The target is a DUF4440 domain-containing protein from Priestia.

Target sequence: MNQARVIEYEEMLRSAMLSNNVELLEELLSDELIFVNHLGQWVSKEQDINAHRSKSLDIAGIEVLEQEIKLFQELAVTVTKIALNGSLATGESIGGEYSYTRVWKDVEGKLKVVSCHCSSSV

Starting minibinder sequence: SRRQQILRAVIAVLQRFAARVRDPAQRRALEKIIAMAEEAAADEENDDEDEGKLLKDKVAGVLYFFLPPPYGPNAFEREVEEELERQ

A model of the two together, with the target as the first chain:
Amino acid sequence: MNQARVIEYEEMLRSAMLSNNVELLEELLSDELIFVNHLGQWVSKEQDINAHRSKSLDIAGIEVLEQEIKLFQELAVTVTKIALNGSLATGESIGGEYSYTRVWKDVEGKLKVVSCHCSSSV
Amino acid sequence: SRRQQILRAVIAVLQRFAARVRDPAQRRALEKIIAMAEEAAADEENDDEDEGKLLKDKVAGVLYFFLPPPYGPNAFEREVEEELERQ
């Protein structure tokens, strides 16, 4: 586990979200994922992937504003602040700034997100 | 058809949420989702069950981003299941 590898996986996740790449999301997210979204909803891996598969969101852009990475033996903890440009399928804007705390775990040579917490900011 | 059963259940649950939600922006979003589901349901000749399930998942995804507990996707999915059992 090193910083460059964690950055690469964070970028793969960002790309998968932008392109609704469900197959890559399936690989990057642990089946045991614990996710709390920006509204305090507890969300399963299946629910998150279904939102992308069904195209509930139209994400036009994700810009990384800040990123902090802390390395542990088998885990990495990241905080990634983004500017999101997008809308819901019903037309409402979801644009804004969001901060994601993620815990990445090395599982048989691949990193998987095992925990994620999102908060909205300004 | 199974598609129509799913769509009617989705609409029934969303209508119950819309009656209880106090925030006007959340209510307007629910009304838009209901209109979308009603338009799909008006095609009574369509029996594509997978399309019905995809629409249900799309609704859940929109609720995930827009409604806080207790009206989120977990409540929606539970109530849709209960509604389907009543049919």

No experiment stands behind these structures or binding outcomes; all are computed predictions.

Does Leu54Val hurt the binder's predicted binding? No, it is essentially unchanged. Leu54, on the binder's third helix, rests against the target's Ser54, while the shorter valine finds no steady partner. The binder's Lys58 also loses its packing, but new contacts appear at the target's Gly40, Asn50 and Ala51, so the gains may offset the losses. The starting design remains the running best.

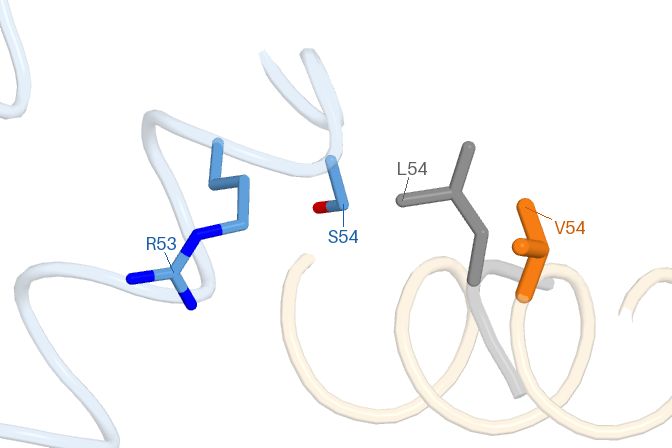
Leu54Val beside the target's Arg53 and Ser54, with the old side chain gray, the new one orange and target residues blue. Here and below, any dashes link polar atoms that lie close in one sampled model; the text goes by what most predictions agree on, which may be fewer bonds.

Is Lys58Ser expected to enhance affinity or reduce it? It is expected to reduce it. Lys58, also on the third helix, lies against the target's Ser54 and Ala89 and makes a backbone hydrogen bond with Ser56. With serine, the binder cannot be placed reliably, so there are no new contacts to read. Serine is probably too short to replace the packing of lysine's long carbon chain, and Lys58 stays.

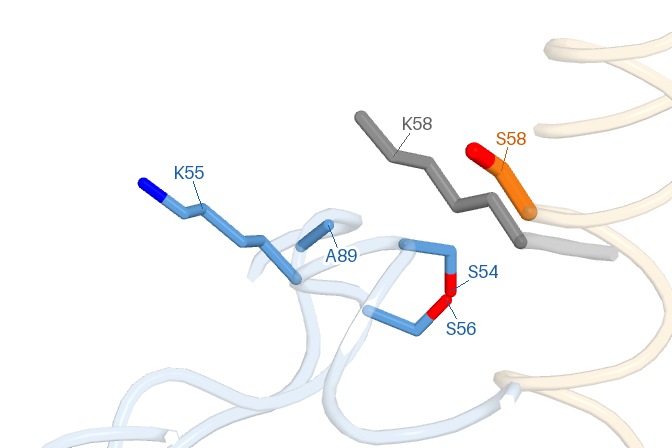
Lys58Ser with the target's Ser54, Lys55, Ser56 and Ala89.

What does Tyr64Asn do to binding? It greatly strengthens predicted binding. On the third helix, Tyr64 presses against the target's Phe35, Asn37, Val43 and Ala51 and hydrogen-bonds to Asp48. Asparagine gives these up, but keeps a backbone hydrogen bond with Asn37 and adds a side-chain bond to it. The binder's Lys58 also gains a backbone bond with the target's Ser54. A compact polar group may simply fit here better than a bulky ring. This design becomes the running best.

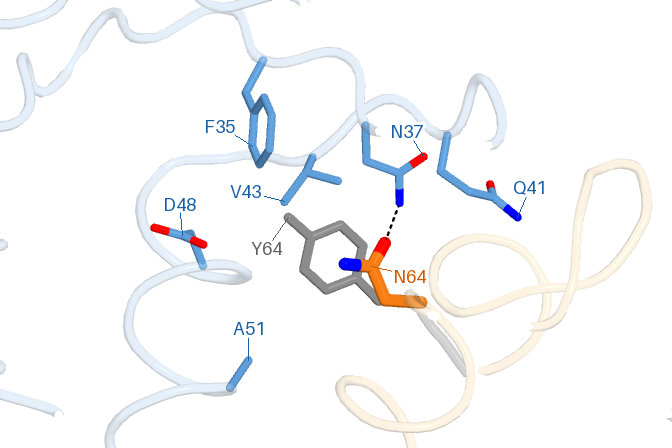
Tyr64Asn among the target's Phe35, Asn37, Gln41, Val43, Asp48 and Ala51.

Do Ile33Tyr and Phe65Trp together hurt binding? Yes, they are predicted to. On the second helix, Tyr33 keeps isoleucine's contact with the target's Thr90 and adds a hydrogen bond to it. On the third, Phe65 occupies a largely hydrophobic patch formed by the target's His38, Leu57, Leu84, Leu88 and Ile94; tryptophan touches all of these and Tyr98 too. The contacts do not explain the decline, and neither substitution can be blamed alone. Both are dropped.

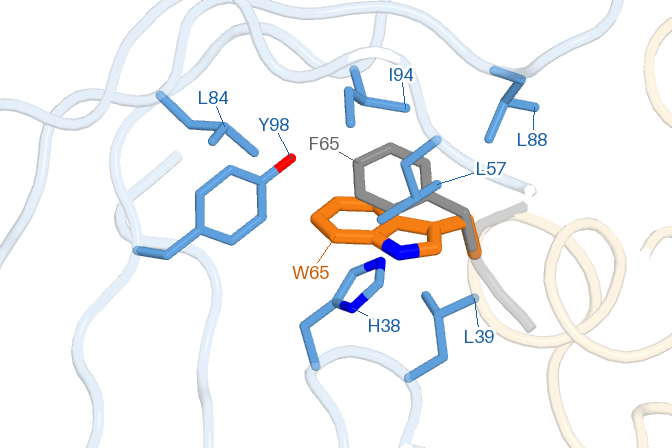
Phe65Trp among the target's His38, Leu39, Leu57, Leu84, Leu88, Ile94 and Tyr98.

Should we expect Val62Arg with Glu77Arg to raise affinity or lower it? We should expect a sharp fall. Val62, on the third helix, touches the target's Ser56, and Glu77, on the fourth, hydrogen-bonds to the target's Gln47. With long, positively charged arginines in their place, no dependable bound structure emerges. Crowding or charge could be responsible, but this design cannot separate the substitutions. Neither is kept.

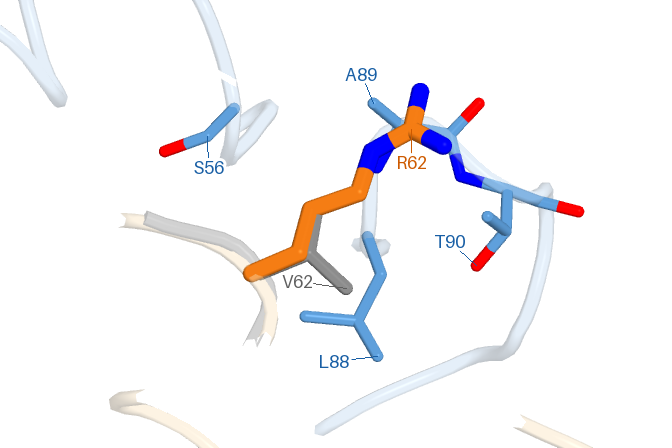
Val62Arg, laid onto the earlier design's pose, near the target's Ser56, Leu88, Ala89 and Thr90.

What does Glu77Arg do by itself? It greatly weakens predicted binding, and again the binder's placement is uncertain. Glutamate can accept a hydrogen bond from the amide of the target's Gln47, whereas arginine is a longer donor of opposite charge and may not preserve that arrangement. This substitution is enough for a large loss, although that does not show Val62Arg to be harmless. Glu77 stays.

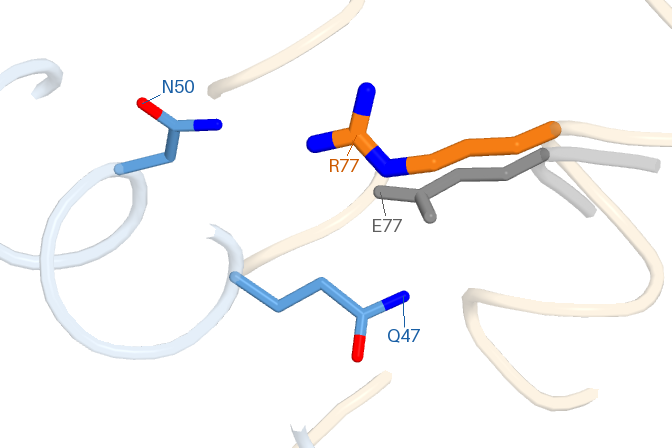
Glu77Arg beside the target's Gln47 and Asn50.

Does pairing Pro73His with Glu77Asn hurt binding? Yes, the modelled binding is weaker. Both sit on the fourth helix. Where Pro73 touches the target's Gln41, histidine lies against Val43 and Gln47 and hydrogen-bonds to Gln47 and the backbone of Trp42. But Asn77 loses glutamate's hold on the target, and the binder's Asn74 loses its own bond to Trp42. The new bonds may merely replace better ones. The running best is unchanged.

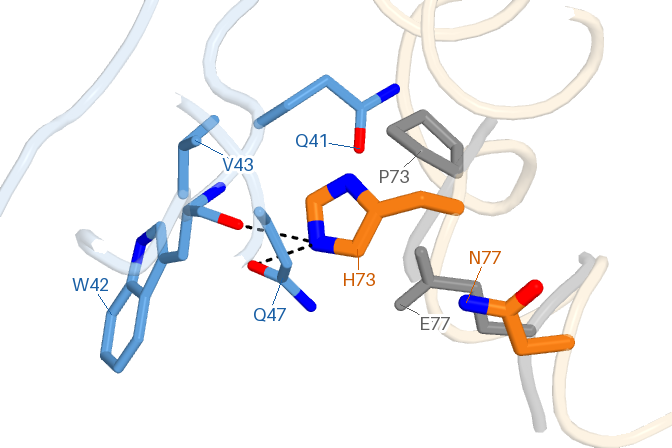
Pro73His and Glu77Asn with the target's Gln41, Trp42, Val43 and Gln47.

Are Ala29Ile and Pro73Ala expected to be affinity-enhancing or affinity-reducing? They are expected to be strongly enhancing. On the second helix, Ala29 only grazes the target's Glu92, while isoleucine settles against both Glu92 and Leu88. Ala73 trades proline's contact with the target's Gln41 for a light touch on Gln47. Elsewhere, the binder's Lys32 gains packing on the target's Thr90, and the binder's Asn64 swaps its side-chain bond to Asn37 for packing on Gln41. Better filling of space at position 29 is a plausible contributor, but the credit belongs to the pair. Both join the running best.

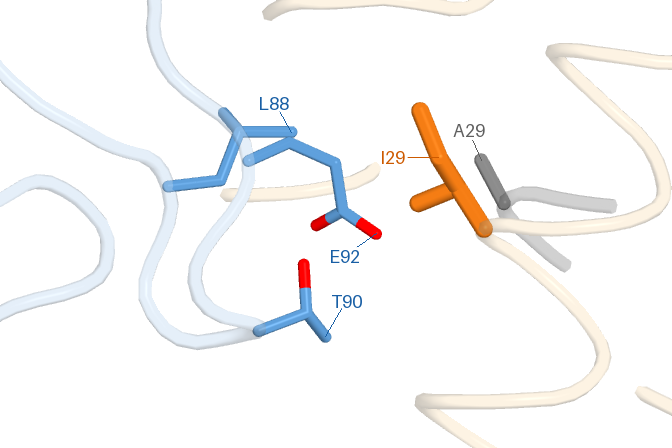
Ala29Ile beside the target's Leu88, Thr90 and Glu92.

What happens to binding with Leu54Gln and Glu77Ser? It is predicted to weaken greatly. The binder's Leu54 now leans on the target's Arg53 and Ser54, whereas glutamine scarcely reaches Ser54. Ser77 loses the hydrogen bond to the target's Gln47, probably because it is too short. Since position 54 tolerates valine and position 77 is sensitive to arginine, suspicion falls on the serine, though this design cannot prove it. Neither is carried forward.

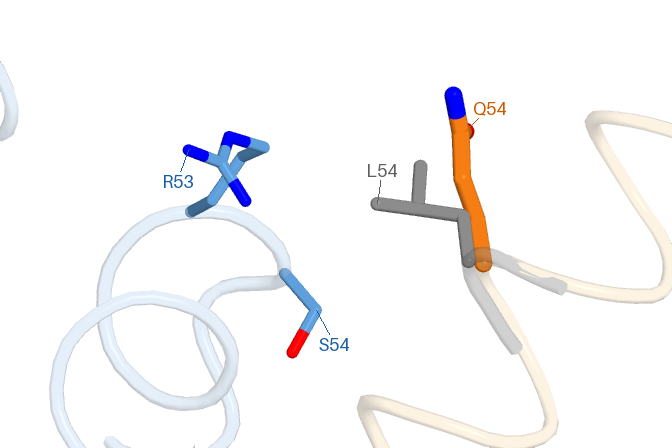
Leu54Gln beside the target's Arg53 and Ser54.

Do Asp57Gln and Gly61Asn, both on the third helix, harm binding? Yes, the predicted harm is large. Gln57 touches the target's Asn50 just as aspartate does. Gly61 only brushes the target's Ala51 and Ser56, while asparagine presses on them and hydrogen-bonds to Ser56. The binder's Phe66 gains contacts, but its Ile29, Lys32 and Lys58 each lose some. Perhaps glycine permits a close approach that the larger residue disturbs. The running best stands.

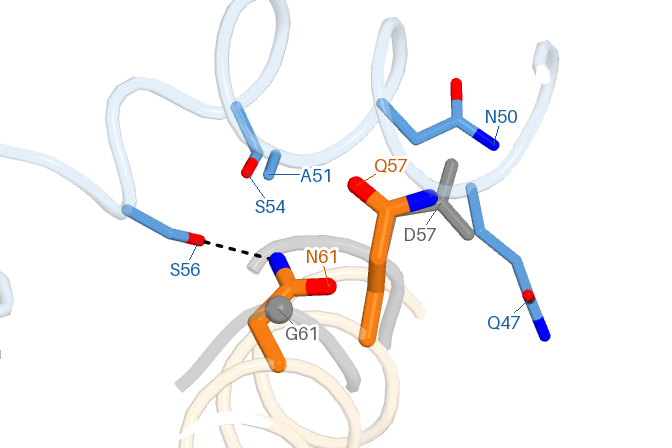
Gly61Asn and Asp57Gln with the target's Gln47, Asn50, Ala51, Ser54 and Ser56.

Is Val62Lys with Phe65Ile expected to increase affinity or decrease it? A large decrease is expected. In the running best, Val62 touches the target's Ser56 and Leu88, and Phe65 fills the hydrophobic patch. The new design has no trustworthy bound arrangement. Lysine would bring a charge near the target's Leu88, and isoleucine may not span the patch as a flat ring does, so either could matter. Both are set aside.

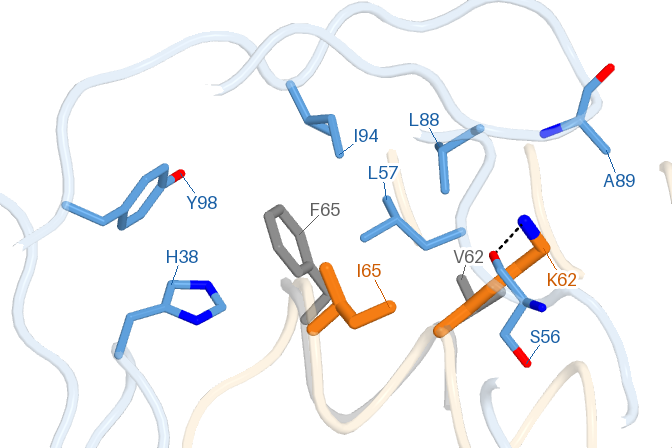
Phe65Ile and Val62Lys among the target's His38, Ser56, Leu57, Leu88, Ala89, Ile94 and Tyr98.

What do Ile29Tyr and Asn64Tyr do to binding? They weaken it greatly in the prediction. Tyr29 keeps isoleucine's partners and adds packing and a hydrogen bond at the target's Thr90. Tyr64 retains the backbone bond with the target's Asn37 but leaves Gln41 for Val43 and Gln47. Meanwhile, backbone bonds disappear between the binder's Lys58 and the target's Ser54, and between the binder's Tyr71 and the target's Gln41. The result fits the earlier preference for asparagine at position 64, although Tyr29 may contribute. Neither is kept.

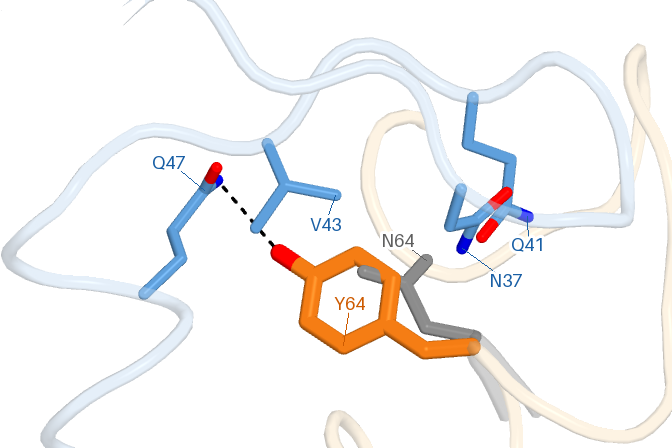
Asn64Tyr with the target's Asn37, Gln41, Val43 and Gln47.

Does Gly72His hurt binding? Yes, it is predicted to hurt badly. Gly72, in the loop before the fourth helix, hardly meets the target's Gln41. Histidine rests directly on it, but the binder's Asn64, Pro69 and Tyr71 all lose their contacts with that glutamine. Despite gains at the target's Asn37 and Leu88, the exchange is poor, perhaps because the loop needs glycine's small size or backbone freedom. Gly72 stays.

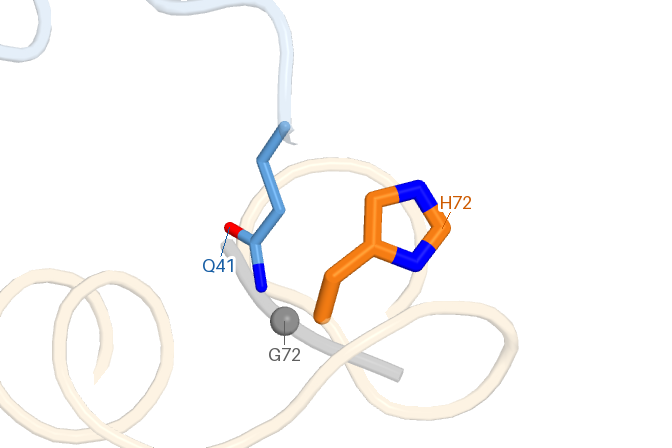
Gly72His beside the target's Gln41.

Would Phe65Tyr with Pro68Val enhance affinity or reduce it? The expectation is a steep reduction. Tyr65 remains in the hydrophobic patch, gaining a hydrogen bond to the target's Tyr98 but losing Leu84. In the binder's loop, Pro68 skims the target's Leu39 and Gln41, while valine sits against Leu39. The binder's Asn64 and Tyr71 again let go of Gln41. Burying a hydroxyl may be costly, and so may losing proline's rigidity. The running best holds.

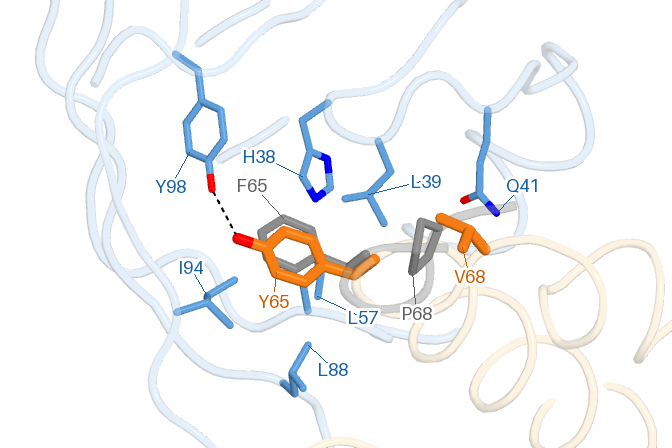
Phe65Tyr and Pro68Val among the target's His38, Leu39, Gln41, Leu57, Leu88, Ile94 and Tyr98.

How do Ile33Leu and Phe66Ala affect binding? They strengthen predicted binding. Leu33 turns isoleucine's glancing contact with the target's Thr90 into firm packing. On the third helix, Phe66 only just reaches the target's Leu39, whereas alanine nestles against Leu88. The binder's Phe65, Pro68 and Ala73 gain contacts with the target's Tyr98, Gln41 and Gln47 respectively, while its Ile29, Val62 and Asn64 lose some packing. Removing an underused ring may let the surfaces settle, though neither substitution is tested alone. This design becomes the running best.

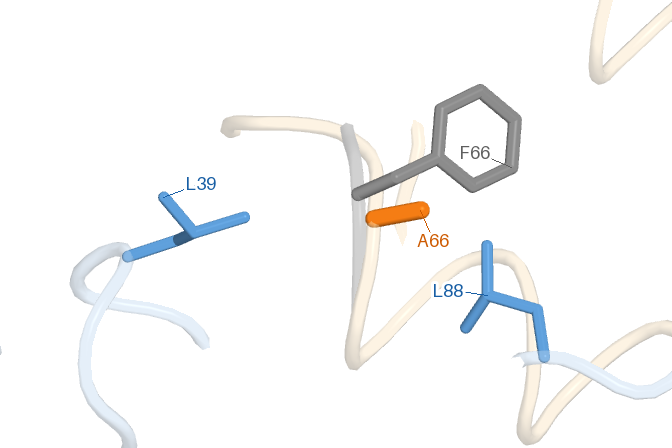
Phe66Ala beside the target's Leu39 and Leu88.

Does Val62Ile cost the binder anything? No, predicted binding holds steady. Isoleucine keeps valine's contact with the target's Ser56 and extends to Ala89. There seems to be room for the extra carbon but little reward for it, so Val62 stays.

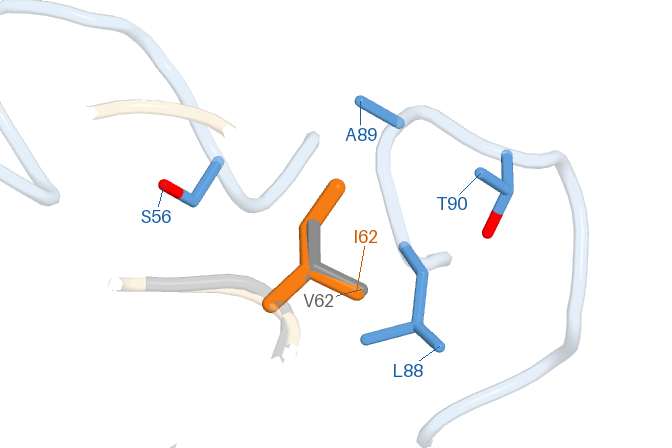
Val62Ile near the target's Ser56, Leu88, Ala89 and Thr90.

The best design overall carries Ala29Ile, Ile33Leu, Tyr64Asn, Phe66Ala and Pro73Ala. It is predicted to bind far better than the starting design, and its interface is modelled with confidence.

Final sequence: SRRQQILRAVIAVLQRFAARVRDPAQRRILEKLIAMAEEAAADEENDDEDEGKLLKDKVAGVLNFALPPPYGANAFEREVEEELERQ

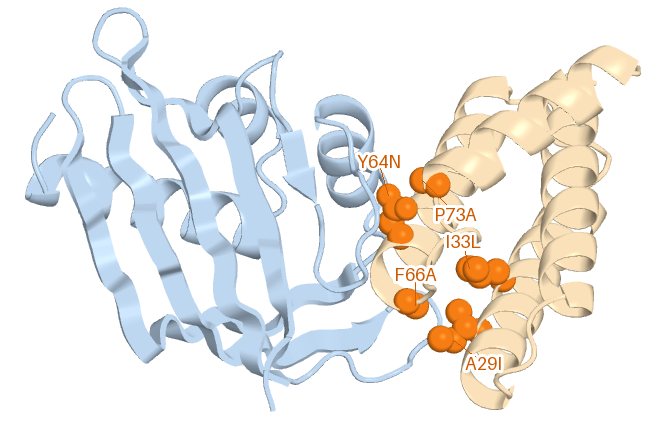
The whole final complex, with the target pale blue, the binder pale orange and the side chains that differ from the start as orange spheres.

So what does this target want from a binder? On the third helix, the predictions favor phenylalanine at position 65, against the target's His38, Leu57, Leu88, Ile94 and Tyr98, and a compact asparagine at 64, beside the target's Asn37. They also favor a long lysine at 58 and accept valine or isoleucine at 62. The best design adds aliphatic side chains at 29 and 33, facing the target's Glu92 and Thr90, and alanines at 66 and 73, though these are supported only in pairs. Farther along, the predictions favor glycine at 72, in the loop that meets the target's Gln41, and glutamate at 77, which joins the binder's Asn74 in hydrogen-bonding to the target's Gln47.

They argue against serine at 58, tyrosine at 64, histidine at 72 and arginine at 77. Less directly, paired substitutions warn against replacing the binder's Phe65, enlarging Gly61, shortening Glu77 or placing a positive charge at 62. Extra contacts are no guarantee of improvement: the predictions favor side chains that fit while leaving the surrounding backbone hydrogen bonds intact.